Editing a minibinder against a Bacteroidota metalloprotease

The target is a membrane metalloprotease from Bacteroidota, or possibly one domain of it.

Target sequence: MKKCIKYFLLISLLIVSCQADDDVKQLEQYSHLREVGFSANDILSNNFFETIFLEVLYVEGSKPNDESLNNLKSFILERTFKSNITIQTRLIDIQTASSYTTDNIRSIEDDYRTKFSSEKEIAIFILFINGTSSKSAEDSVVLGTSYRNTSFVIFEETLSSFSDNFEPNRILMESTVLRHEFSHLLGLVNLGTPMVEDHQDIENGAHCIVEDCLMFNQIEKSNGRWNFFNQDKIPQLDAFCIEDLKANGGR

Starting binder sequence: SERRREKLQYLRRVLQKLQRKLQDADDAGDEAAMGRPRAIMEIAQRLRRRVQNGNDEFYILII

The predicted pose of the binder on its target:
């Protein structure tokens, strides 16, 4: 009698150990601290997560336009198999700076993020911040950056300074940057979502070679490839990008 | 060229908007509100110098 009870308790301990390995795998599935693109299938498909929660934080003077957030929601519903997208916006008060590094942005997320993936809902963190990106260079200005598997930042004060109500339109620019950064979380281009056919602009990282594509890495106000003055013309994903999403559980 | 002229006109509009923000902050005595417009202005001035010097390529990036 007593020896049989001891062996049953040892068997129960082994079962708990196997369950602990599954728990570690499930914790990684819920982690927001992974690299860009590492949640691409989880965002695209309904295999595990059925819904998305967008936690949108903004600092004073950097509130996104509701129309731009609705344009992002429409894009997500078009390209993913998610059944519902919840958007919550919230003002935060940070110690502001003139310029932010990516590590500065990670620290703000660490301090202020309140929505995390749980159950069948994947949470996405979007920060609208003032100032500039430290990644702006001699020949460039940076409007947005994806920096974790479920996180990106938009430098809204810089964006609004480079836009207006006419040329280029602020809502068009906001919508383009939002959809572009979200598409990096979908693993485009070749950033966690494999290419079906080669279309990566290798010299410009995780970006598409097709100049009219949403995933082309630059916006230029000039004749030719891109026109902010057309209010109905948020750049679309090209066919190569769409095929990559389809192959990775999206549409 | 016409492309260069359009880029310079665009950057002039950007800079004028930032100068108005700086003037408004100065009129209000709000020194803390001046650092960010100055940082953005420095970027726009740098891009304008590139175009003025015959290099008409600059990039507004989404990375």
């Amino acid at each position: 009698m007593k020896k049989c009870i001891k062996y049953f308790l040892l068997i129960s301990l082994l079962i708990v150990s196997c369950q602990a390995d599954d728990d570690v795998k499930q914790l990684e599935q819920y982690s927001h601290l992974r690299e860009v693109g590492f949640s691409a299938n989880d965002i695209l498909s309904n295999n595990f997560f059925e819904t998305i929660f967008l936690e949108v934080l903004y600092v004073e003077g950097s509130k996104p336009n509701d129309e731009s957030l609705n344009n992002l929601k429409s894009f997500i519903l078009e390209r993913t198999f998610k059944s519902n997208i919840t958007i919550q916006t919230r003002l935060i008060d940070i110690q502001t700076a003139s310029s932010y590094t990516t590590d500065n942005i990670r620290s703000i997320e660490d301090d202020y993020r309140t929505k995390f993936s749980s159950e069948k809902e994947i949470a996405i963190f979007i920060l609208f911040i003032n100032g500039t990106s430290s990644k702006s260079a001699e020949d460039s200005v940076v409007l947005g950056t994806s920096y974790r598997n479920t996180s990106f930042v938009i430098f809204e004060e810089t964006l609004s300074s480079f836009s207006d109500n006419f040329e280029p339109n602020r809502i068009l620019m906001e919508s383009t940057v939002l959809r572009h950064e979200f598409s990096h979380l979908l693993g485009l281009v070749n950033l966690g979502t494999p290419m079906v056919e080669d279309h990566q602009d290798i010299e410009n990282g995780a970006h598409c070679i097709v100049e009219d594509c949403l995933m082309f890495n630059q916006i230029e106000k000039s004749n030719g490839r891109w026109n902010f003055f057309n209010q109905d013309k948020i750049p679309q994903l090209d066919a190569f990008c769409i095929e990559d999403l389809k192959a990775n559980g999206g549409r | 060229s016409e492309r260069r002229r359009e880029k310079l006109q665009y950057l002039r509009r950007v800079l004028q908007k930032l100068q108005r923000k700086l003037q408004d902050a100065d009129d209000a005595g709000d020194e803390a509100a001046m650092g960010r417009p100055r940082a953005i202005m420095e970027i726009a001035q740098r891009l304008r110098r590139r175009v003025q010097n015959g290099n008409d390529e600059f990039y507004i990036l989404i990375i």

The site spans a strand around Val141, a helix bearing Glu157 and Phe162, a helix bearing His180, and nearby loops. The binder has two helices and a short strand near its tail. Residues numbered up to 63 here are the binder's, and higher numbers are the target's. All structures and effects on binding are computed, not measured in a laboratory.

1. Is predicted binding stronger or weaker with Val14Asn/Arg46Lys/Ile62Leu? Much weaker. Asn14, in the first helix, trades nonpolar contact with the target's Phe162 for a hydrogen bond to Ser161's backbone. Lys46, in the second, loses arginine's salt bridge to Glu138, while Leu62 in the tail gives up Glu181. The blame cannot be divided among them.

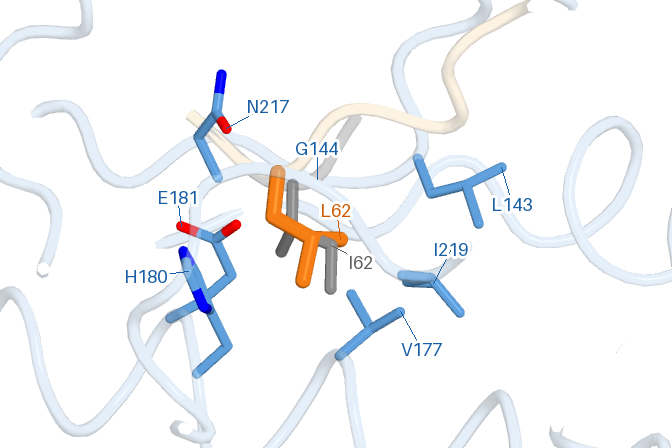
Ile62Leu beside the target's Val177, His180 and Glu181, with the old side chain gray, the new one orange and target residues blue. Each close-up shows one of several predicted models, with close polar atoms joined by dashes; some don't hold up in repeat predictions, and the text doesn't count them.

2. Is Ile63Ala likely to reinforce the interaction? No, it is likely left as is. The final residue stops touching the target's Lys135 and Val142 but keeps its backbone hydrogen bond to Gly144, suggesting that its bulk matters little.

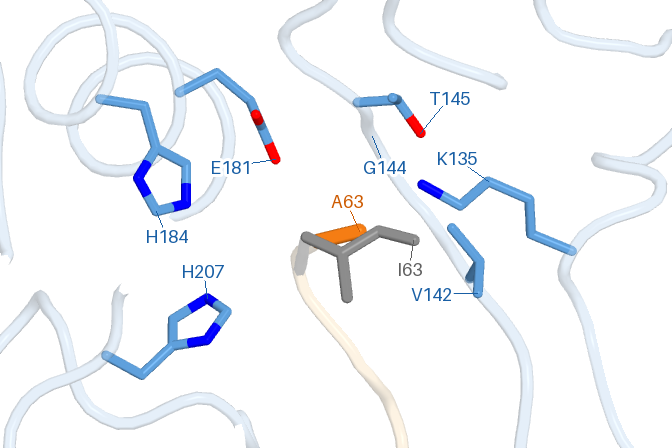
Ile63Ala with the target's Lys135, Val142 and Gly144.

3. With Lys17Asn, would the binder be expected to hold on more firmly? No, about as firmly as before. From the first helix, lysine hydrogen-bonds to the target's backbone at Ser160, Ser161 and Ser163. The shorter asparagine only grazes Asp164 and Asn165, so those bonds appear dispensable.

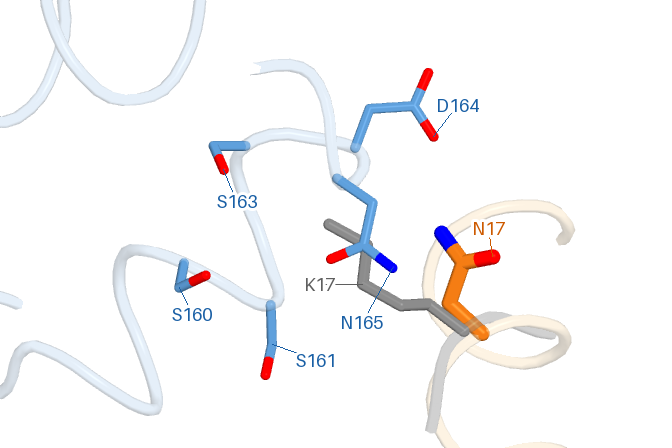
Lys17Asn with the target's Ser160, Ser161, Ser163 and Asp164.

4. Which word suits predicted binding with Ile60Thr/Leu61Trp/Ile62Val, stronger or weaker? Neither; it is about equal. The binder's strand seems to shift: Thr60 now pairs with the backbone of Leu143, Trp61 takes over Ile62's place against Val177 and His180, and Val62 meets Val142. New contacts may offset the lost ones.

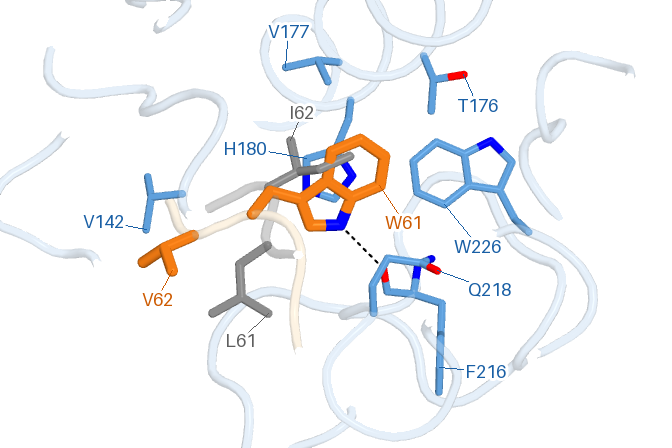
Leu61Trp/Ile62Val with the target's Val142, Thr176, Val177 and His180.

5. Should Tyr10Trp/Leu61Ile/Ile62Phe reinforce the modelled interaction? No, it likely stays level. Trp10 in the first helix keeps Phe162 and adds the target's Trp226 and Phe229. Ile61 preserves the strand pairing, but Phe62 loses backbone hydrogen bonds. The starting design remains the running best.

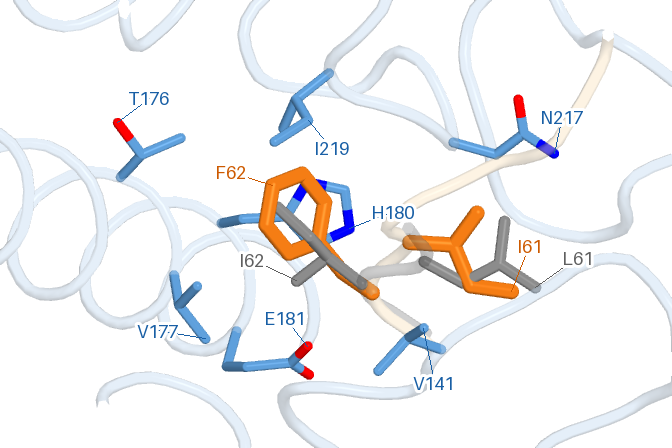
Ile62Phe/Leu61Ile with the target's Val141, Val177, His180 and Ile219.

6. Would Glu57Gln/Ile62Lys/Ile63Gln give a firmer predicted hold? Yes, and this variant becomes the running best. Gln57, in the loop before the strand, removes a negative charge near the target's Glu220, plausibly easing repulsion. Lys62 and Gln63 touch the target only lightly in this model, while Arg3 and Lys7 gain hydrogen bonds to the backbone of Asn223 and Gly224. No single edit can be credited.

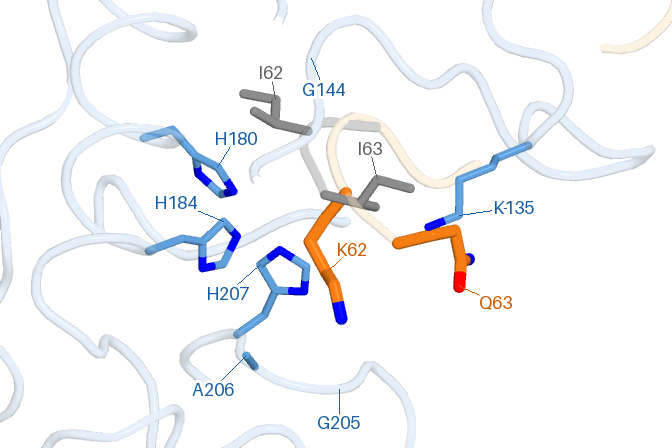
Ile62Lys/Ile63Gln with the target's Lys135, Gly144, His180 and His207.

7. Does Gln63Met make computed binding stronger or weaker? Weaker. Glutamine brushes Lys135 and Val142, whereas methionine settles against Val177, His180 and Ile219, where residue 62 originally lay. Drawing the terminus there may disturb the binder's fit, since Ile60 and Lys7 each lose a contact.

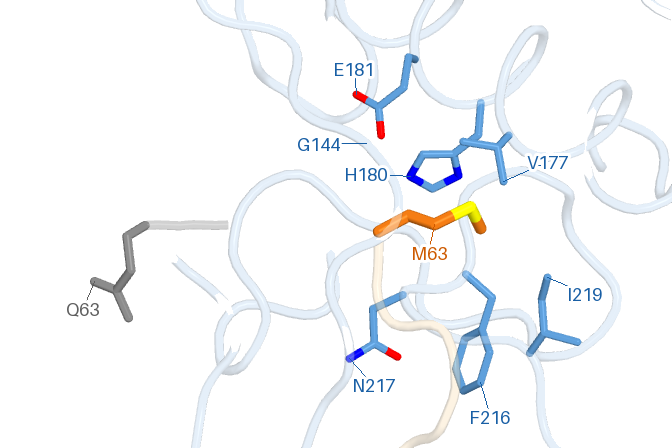
Gln63Met with the target's Val177, His180 and Ile219, the old binder laid onto the new pose.

8. Is the interaction likely to be reinforced by Lys17Ala? No, it is likely unchanged. Alanine gives up the hydrogen bonds to Ser160 and Ser161 and makes no lasting contact. As with asparagine, the lysine seems optional, perhaps because water can satisfy those backbone groups equally well.

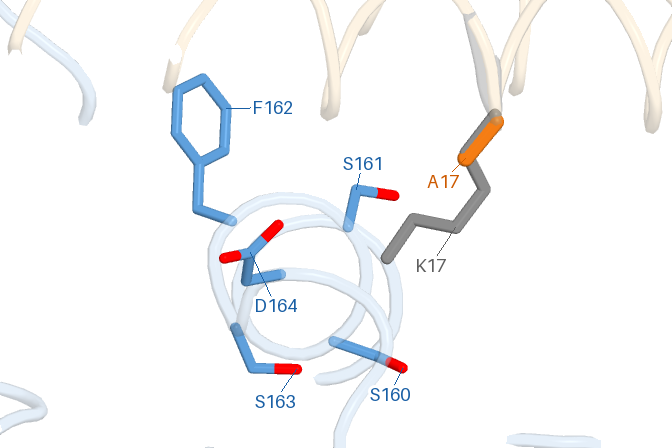
Lys17Ala with the target's Ser160, Ser161 and Ser163.

9. Carrying Tyr10Leu/Leu47Phe/Tyr59His, would the binder be predicted to grip more firmly? No, far less firmly. Leu10 loses tyrosine's hydrogen bond and ring contact with Phe162. Phe47, in the second helix, lies against Asp139 through Val141 and Phe162, and His59 keeps the strand pairing while bonding to Gln218 and Glu220. Losing the aromatic at position 10 is one possible cause, untested alone.

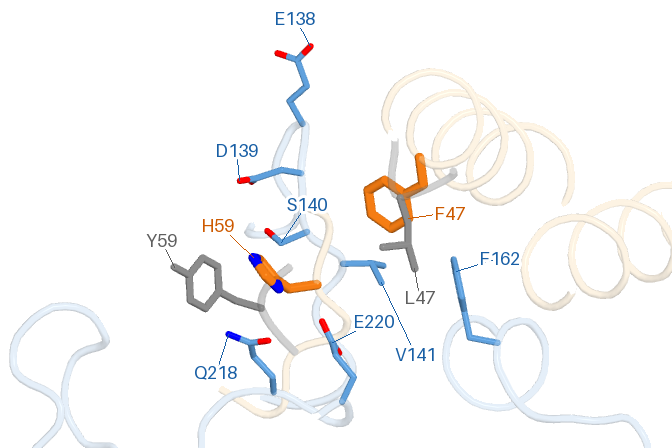
Tyr59His/Leu47Phe with the target's Asp139, Val141, Phe162 and Gln218.

10. Stronger or weaker: what is predicted for Leu11Trp/Lys17Pro/Lys21Leu? Much weaker, and the model finds no reliable placement for the binder. Previously Leu11 touched Trp226 and Lys21 formed a salt bridge with Glu157, which leucine cannot make. Since position 17 tolerates asparagine and alanine, any harm from proline probably comes from distorting the first helix.

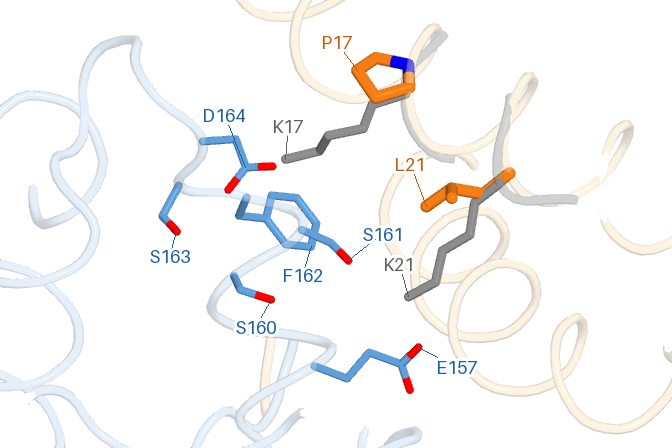
Lys17Pro/Lys21Leu with the target's Glu157, Ser160 and Ser161, the variant laid onto the earlier design's pose.

11. Is Phe58Gln expected to reinforce the interaction? No, it likely undermines it severely. Just before the binder's strand, phenylalanine rests against Asp139, Ser140, Val141 and Ile219. Glutamine merely skims Asp139 and Glu220, and neighboring Tyr59 loses its pairing with Asp139. The nonpolar ring may help seat the strand.

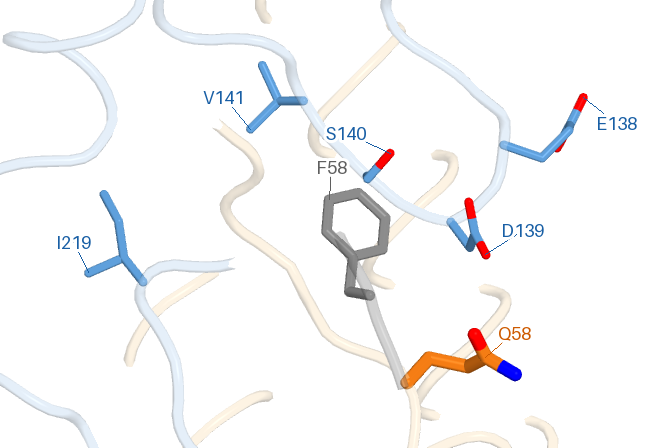
Phe58Gln with the target's Asp139, Ser140, Val141 and Ile219.

12. With Pro37Thr, would the modelled hold be firmer? Yes, and this edit joins the running best. Neither residue makes lasting contact with the target, so contacts do not explain the gain. Threonine restores a backbone NH, which may steady the second helix next to Arg36.

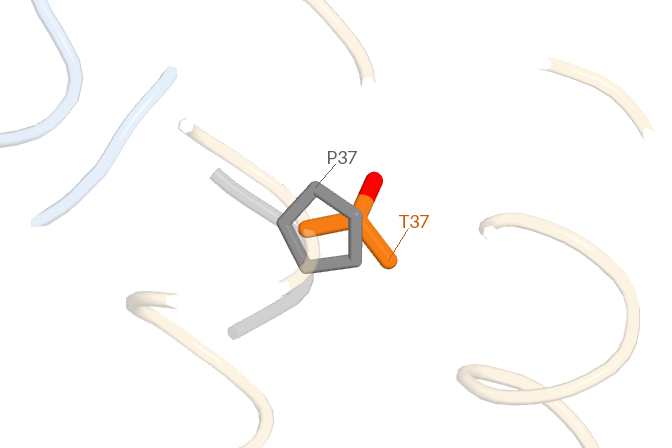
Pro37Thr, with no target residue close enough to be drawn.

13. Is binding predicted to be stronger or weaker with Lys7Glu/Ala44Val/Lys62Tyr? Weaker. Reversing the charge at position 7 in the first helix removes a salt bridge to Glu220. Lys62, which in the running best pairs with the backbone of Gly144 and Asn217, loses both bonds as tyrosine, despite added contact with Thr176 and Val177. Val44 in the second helix gains Phe162, evidently without compensating.

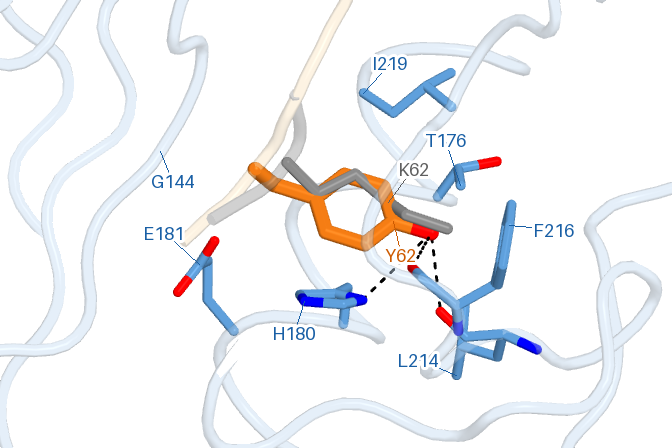
Lys62Tyr with the target's Gly144, Thr176, His180 and Ile219.

14. Does Arg36Met seem likely to reinforce the interaction? No, it likely undermines it. Methionine, early in the second helix, still touches Asn130 and Gly131, but the salt bridge to Glu157 and the contacts with Ser98 disappear. This acidic spot apparently favors a positive charge over a merely long side chain.

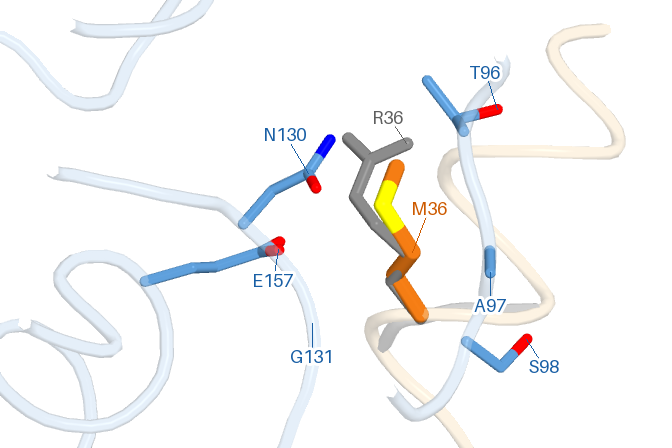
Arg36Met with the target's Ser98, Asn130, Gly131 and Glu157.

15. Given Ala32Leu, would the binder be expected to hold on more firmly? No, about as firmly. Alanine in the second helix only brushes Thr96, and leucine does little more, also grazing Ser98. The position seems too peripheral for extra bulk to count.

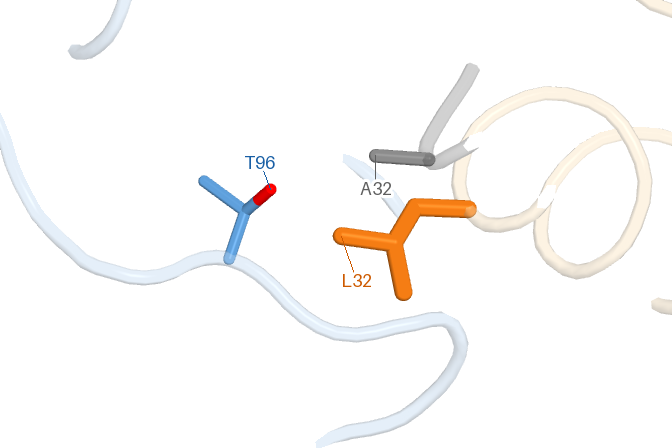
Ala32Leu with the target's Thr96.

16. Which describes predicted binding with Ile40Gly, stronger or weaker? Far weaker, with no trustworthy bound arrangement emerging. Isoleucine extends from the second helix to Thr132 and Glu157. Glycine removes that side chain and favors helices poorly, so both fit and fold may suffer.

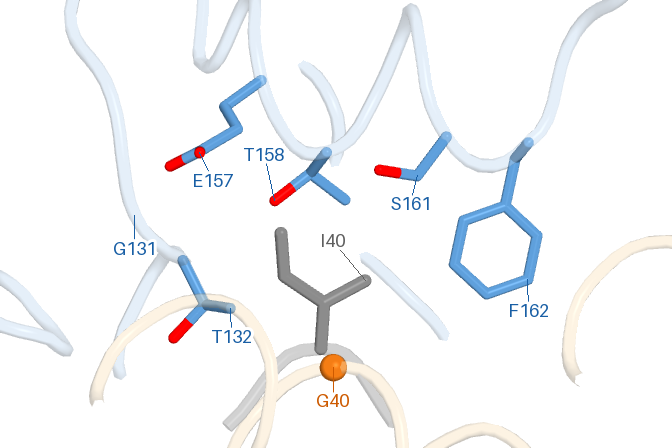
Ile40Gly with the target's Thr132, Glu157 and Phe162, the variant laid onto the earlier design's pose.

17. Will Glu6Leu/Arg13Tyr/Val14Gln likely reinforce the interaction? No, it is likely undermined. Along the first helix, Leu6 loses contact with Trp226, and Tyr13 reduces a salt bridge with Asp164 to a hydrogen bond. Gln14 still touches Phe162, though a polar group may suit that ring less well. Their separate effects are unknown.

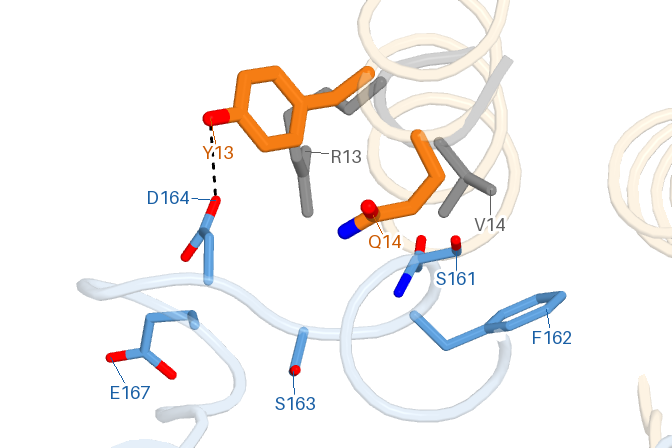
Val14Gln/Arg13Tyr with the target's Ser161, Phe162 and Asp164.

The overall best is variant 12, carrying Pro37Thr/Glu57Gln/Ile62Lys/Ile63Gln. Its predicted binding is far stronger than the starting design's, and its interface is modelled with confidence.

Final binder sequence: SERRREKLQYLRRVLQKLQRKLQDADDAGDEAAMGRTRAIMEIAQRLRRRVQNGNDQFYILKQ

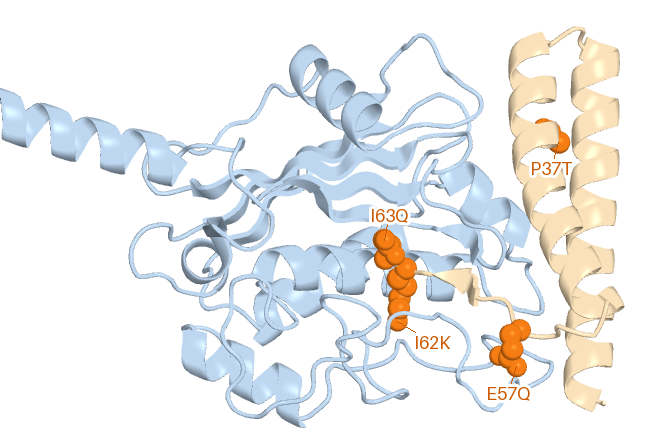
The whole final complex, with the target pale blue, the binder pale orange and side chains that differ from the start as orange spheres.

What does this target want from a binder? The predictions favor a strand at positions 59 to 61 that pairs with the target's backbone from Asp139 to Leu143, preceded by a nonpolar ring at 58. Single edits also support a substantial nonpolar side chain at 40, arginine at 36 facing Glu157, and threonine over proline at 37.

Combined edits suggest, less certainly, an aromatic at 10 and a small nonpolar residue at 14 against Phe162, with positive charges at 7, 13, 21 and 46 facing Glu220, Asp164, Glu157 and Glu138. The favored tail has a neutral residue at 57, lysine at 62 and glutamine at 63. Positions 17 and 32 allow some freedom.

The predictions disfavor glycine at 40, methionine at 63 and, probably, proline within the helices or acidic residues near Glu220. Extra contacts alone do not ensure stronger predicted binding.